Mutating a minibinder against VapC20

The target is VapC20, a bacterial 23S rRNA-specific endonuclease.

Target sequence: MKAFTDTSAWIALVDANDINHPLASHLWKLLISHGWSIFTTNYVLVETIAILQRRYGMSVVATFLQGLAPVQIGWISQELHTRGLNRFLHEHRRRLSLVDCTSFEFMLHEGIDFAYAFDDHFREFGFQLIREHNIHANTPPSSGGGL

Starting binder sequence: QKEKAISALKFLFDFLKKEMEENGNGDVKDLLKELEELEKEFEEAAKKGELDKKKIKYFTKKLEKIMKKFEKKHGKNYHGAIDFAFFYILNYDQ

All structures here were computed, and each mutation's effect was inferred from a model's assessment of the interface rather than measured.

The first candidate changed two binder residues, D83→N in the fourth helix and Q94→N at the chain's end. Neither original residue had a steady contact with the target. The modeled complex suggested that the pair loosened binding relative to the starting design, which remained the running best. The model could no longer place the binder reliably, and the original contacts did not explain why.

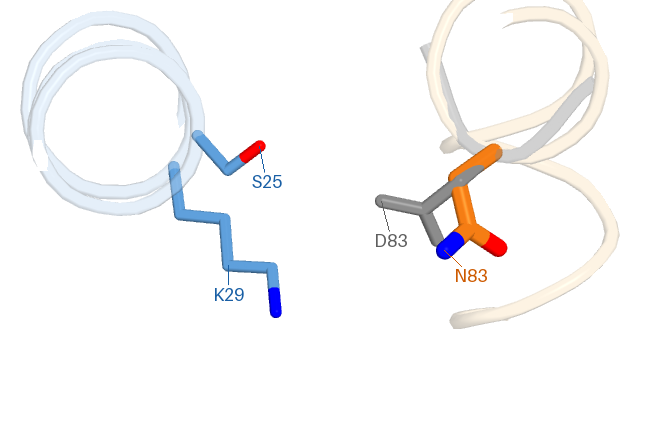
The binder's D83→N near target S25 and K29, with the old side chain in gray, the new one in orange and target residues in blue. Here and below, any dashes link polar atoms that lie close in one sampled model; the text counts only contacts that most of the models share.

Next came F11→L in the binder's first helix, where the phenylalanine lay against target Q66. Predicted binding worsened, again with the binder's placement uncertain. Leucine is also hydrophobic, but it may have lacked the reach and flat face that the ring offered Q66.

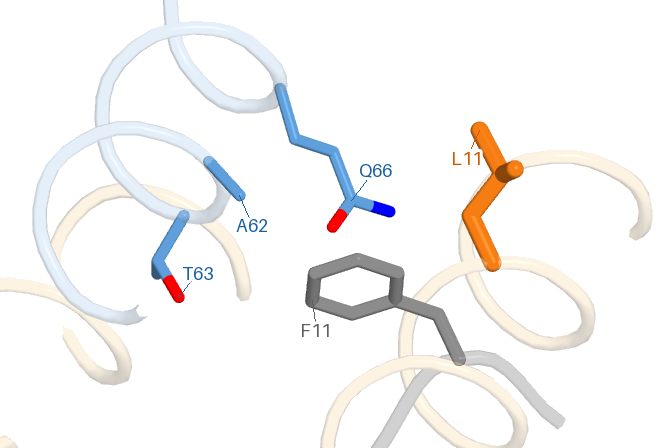
F11→L beside target A62, T63 and Q66.

The third candidate paired E19→Q in the first helix with F87→L in the fourth. Binder E19 had touched and hydrogen-bonded to target S59, while F87 rested on target K29. The model expected binding to fall, and it found no dependable arrangement for the complex. Losing either the charge or the ring could have been responsible.

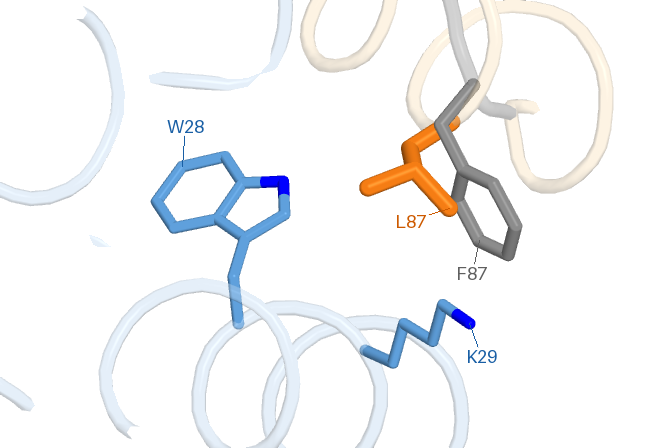
F87→L beside target W28 and K29.

Another candidate combined G80→A and Y88→T, both in the binder's fourth helix. The glycine only grazed target L13, V14, A16 and H21, and the tyrosine leaned on target I32. The binder ended up with far better predicted binding, and this became the running best.

The new A80 sat against target V14, D15 and A16, while T88 hydrogen-bonded to target W28 and touched both it and P70. Binder A81 traded its backbone hydrogen bond to target V14 for a packing contact, F84 also reached V14, and F87 picked up target I32. Alanine probably filled a small gap and steadied the helix, while the compact threonine may have let it settle closer. Neither mutation was tested alone, so the credit could not be divided.

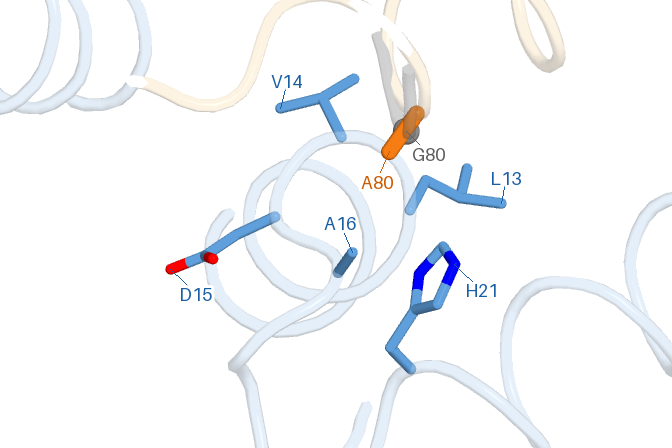
G80→A among target L13, V14, D15, A16 and H21.

E19→K reversed the charge of the binder residue that hydrogen-bonded to target S59. The modeled complex suggested looser binding than the running best. The lysine scarcely met S59, and binder A85 lost contact with target Q66. Glutamate can accept a hydrogen bond from a serine hydroxyl and lysine's side chain cannot, which likely contributed.

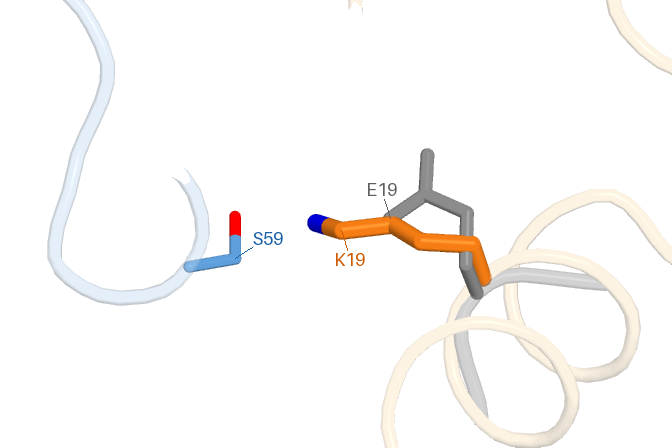
E19→K beside target S59, with the old binder overlaid on the new pose.

K76→G removed a side chain from a binder loop, where the lysine only brushed target Y56. Predicted binding improved, and the mutation was carried forward. The glycine was just as marginal a contact, but its neighbor N77 now lay against target Y56 and hydrogen-bonded to the backbone of target V14. Glycine tolerates backbone angles that other residues resist, so it may have let the loop position N77 better.

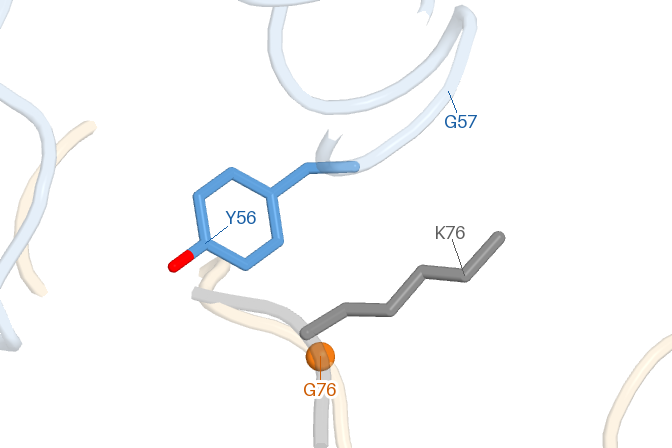
K76→G near target Y56 and G57.

The next candidate carried E19→A and A81→V. Binder E19 still had its hydrogen bond to target S59, and A81, in the fourth helix, touched target T63. The model expected binding to fall, so both were dropped. A19 made no lasting contact, V81 touched target V14, V60, T63 and F64, and binder A85 lost target Q66. The valine's extra contacts did not yield a net gain. The missing hydrogen bond could have been the cause, as could crowding by a branched side chain.

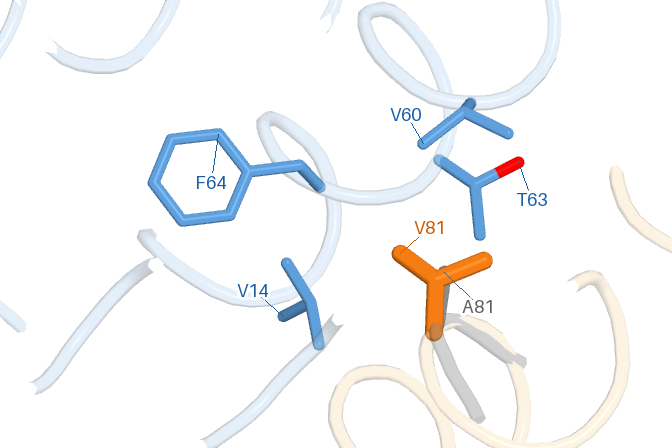
A81→V among target V14, V60, T63 and F64.

K4→T altered the start of the binder's first helix, where the lysine made only glancing contact with target A69. The binder ended up with about the same predicted binding, and the running best stayed. Threonine had no consistent contact, suggesting that this position contributed little to the interface.

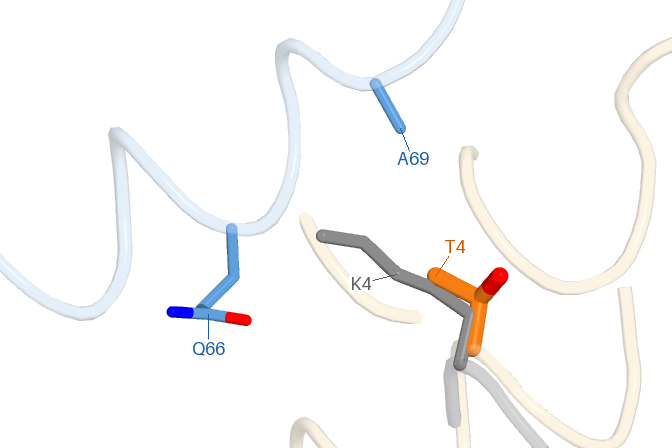
K4→T near target Q66 and A69.

L12→A and F87→D came together. Binder L12 had rested on target T63 from the first helix, and F87 spanned target K29 and I32. The modeled complex suggested much looser binding than the running best, with no trustworthy placement of the binder. Both mutations removed hydrophobic surface from the interface, a plausible cause, though their shares could not be separated.

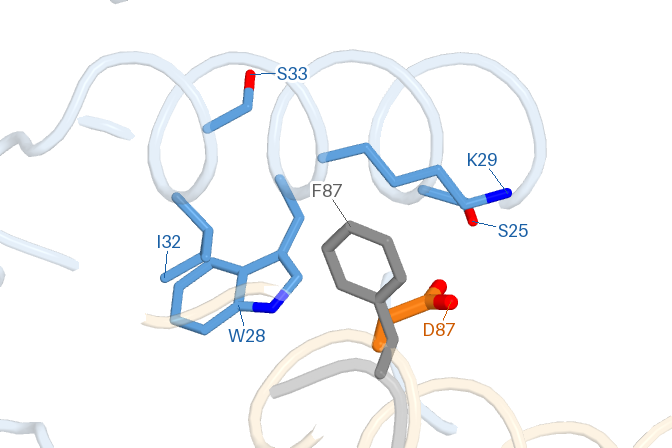
F87→D near target S25, W28, K29, I32 and S33.

D83→E lengthened an acidic binder side chain that, in the running best, formed a salt bridge with target K29. Predicted binding held, and the mutation was not kept. Glutamate made the same salt bridge, probably because the flexible lysine could meet an acid of either length.

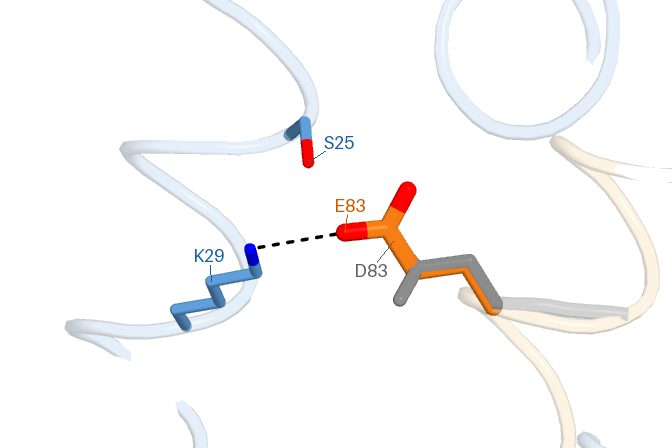
D83→E beside target S25 and K29.

F87→M replaced the binder ring that lay across target K29 and I32. The model expected binding to fall. Methionine touched target W28 and K29 but no longer I32, and binder D83 lost its salt bridge to K29. The broad ring may have both covered I32 and held the lysine in place for that bridge, which a slimmer, more flexible chain seemed unable to do.

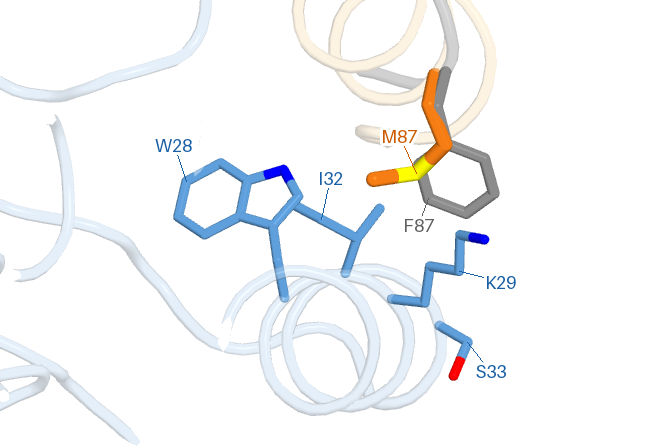
F87→M near target W28, K29, I32 and S33.

F87→N put a small polar side chain in place of the same ring over target K29 and I32. The binder ended up with far worse predicted binding. Asparagine hardly reached K29, and the D83 salt bridge disappeared. Binder A80 lost target V14 and A85 lost target T63, although F11 regained target Q66. Without a large hydrophobic group here, the fourth helix appeared to sit less snugly.

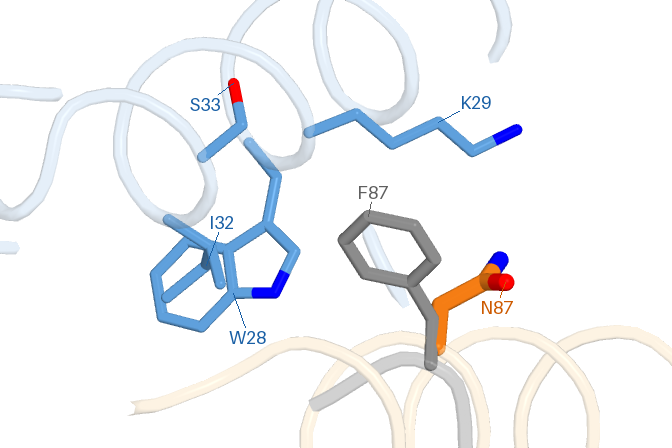
F87→N near target W28, K29, I32 and S33.

F15→T shrank a residue in the binder's first helix that touched target M58, S59 and A62. The modeled complex suggested tighter binding, making this the running best. Threonine kept only the S59 contact, so the contacts alone did not explain the gain. Perhaps a small hydroxyl-bearing residue suited the area around the serine better than a bulky ring.

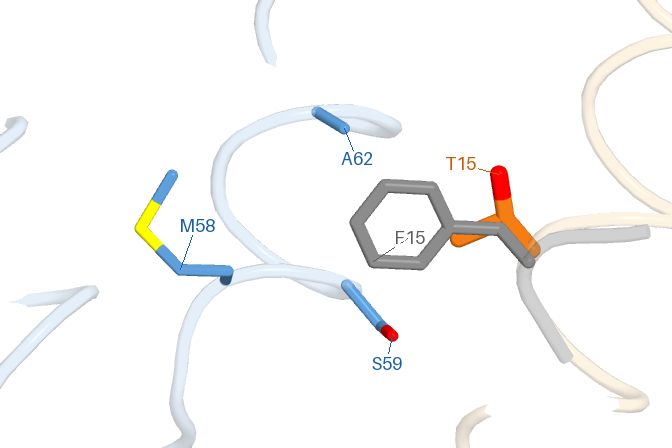
F15→T beside target M58, S59 and A62.

A5→F was then paired with F87→D. Binder A5, in the first helix, had no regular contact with the target, while F87 still covered target K29 and I32. Predicted binding worsened sharply. F5 made no steady contact either. D87 touched K29 and formed a salt bridge with it, but the I32 contact and D83's own bridge were gone. One bridge had simply replaced another at the cost of hydrophobic packing. The other results at position 87 made the aspartate the likelier cause, although it was never tested alone.

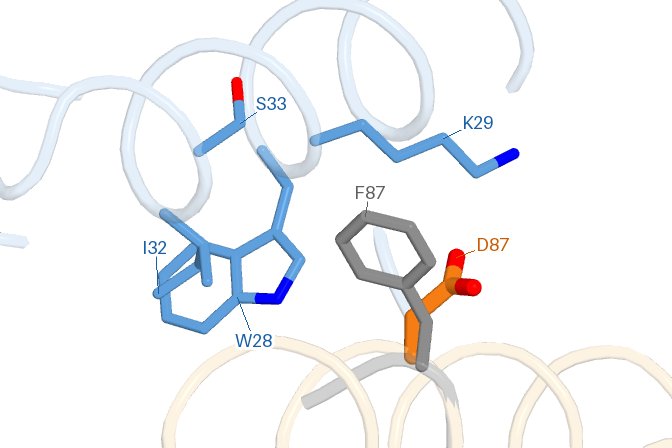
F87→D beside target W28, K29, I32 and S33.

T88→W enlarged the binder residue that hydrogen-bonded to target W28 and touched target G67 and P70. The model expected binding to fall steeply. The tryptophan lay against target A69 and P70 without that hydrogen bond, while binder A80 lost target V14 and I89 lost target Q66. The large ring probably did not fit where threonine had, in keeping with the earlier gain when tyrosine was replaced here alongside G80→A.

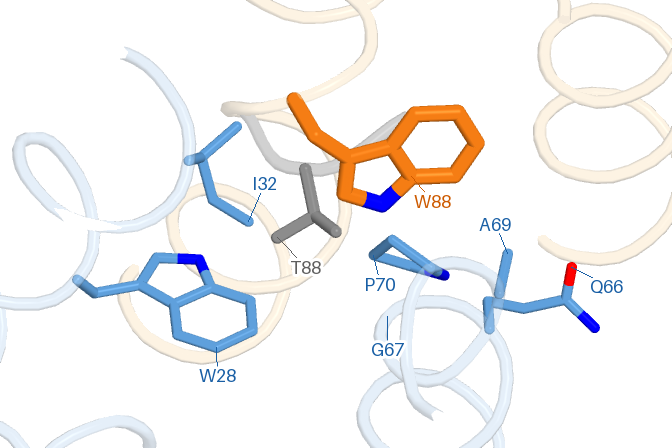
T88→W among target W28, I32, Q66, G67, A69 and P70.

The best design overall carried F15→T, K76→G, G80→A and Y88→T. Its predicted binding was far better than the starting design's, and the model was confident in its interface.

Final binder sequence: QKEKAISALKFLFDTLKKEMEENGNGDVKDLLKELEELEKEFEEAAKKGELDKKKIKYFTKKLEKIMKKFEKKHGGNYHAAIDFAFFTILNYDQ

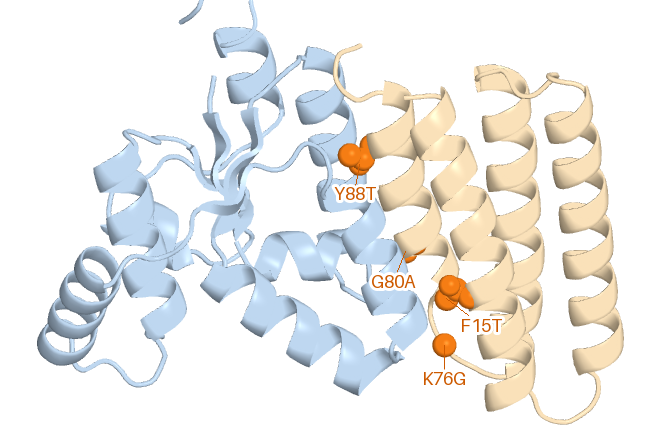
The whole final complex, with the target in pale blue, the binder in pale orange and side chains that differ from the start as orange spheres.

For this target, the predictions favored a binder whose fourth helix carried most of the interface. At its center, F84, which was never varied, sat among target W10, L13, V14, W28, F64 and G67. Position 87 preferred phenylalanine across target K29 and I32, next to an acid of either length at 83 to pair with K29. The other favored side chains on this helix were small: alanine at 80 against target V14 and A16, alanine at 81 against target T63, and threonine at 88 to hydrogen-bond with target W28.

Around that core, the model favored glycine at binder position 76, beside N77 and its hydrogen bond to target D15. In the first helix it favored phenylalanine at 11 against target A62 and Q66, with threonine at 15 and glutamate at 19 facing target S59. Binder L12 against target T63 also looked worth keeping, though it and A81 were only changed alongside other residues. The predictions argued against lysine at 19, a bulky ring at 88, and any of the tested replacements for the ring at 87, especially small polar or acidic ones.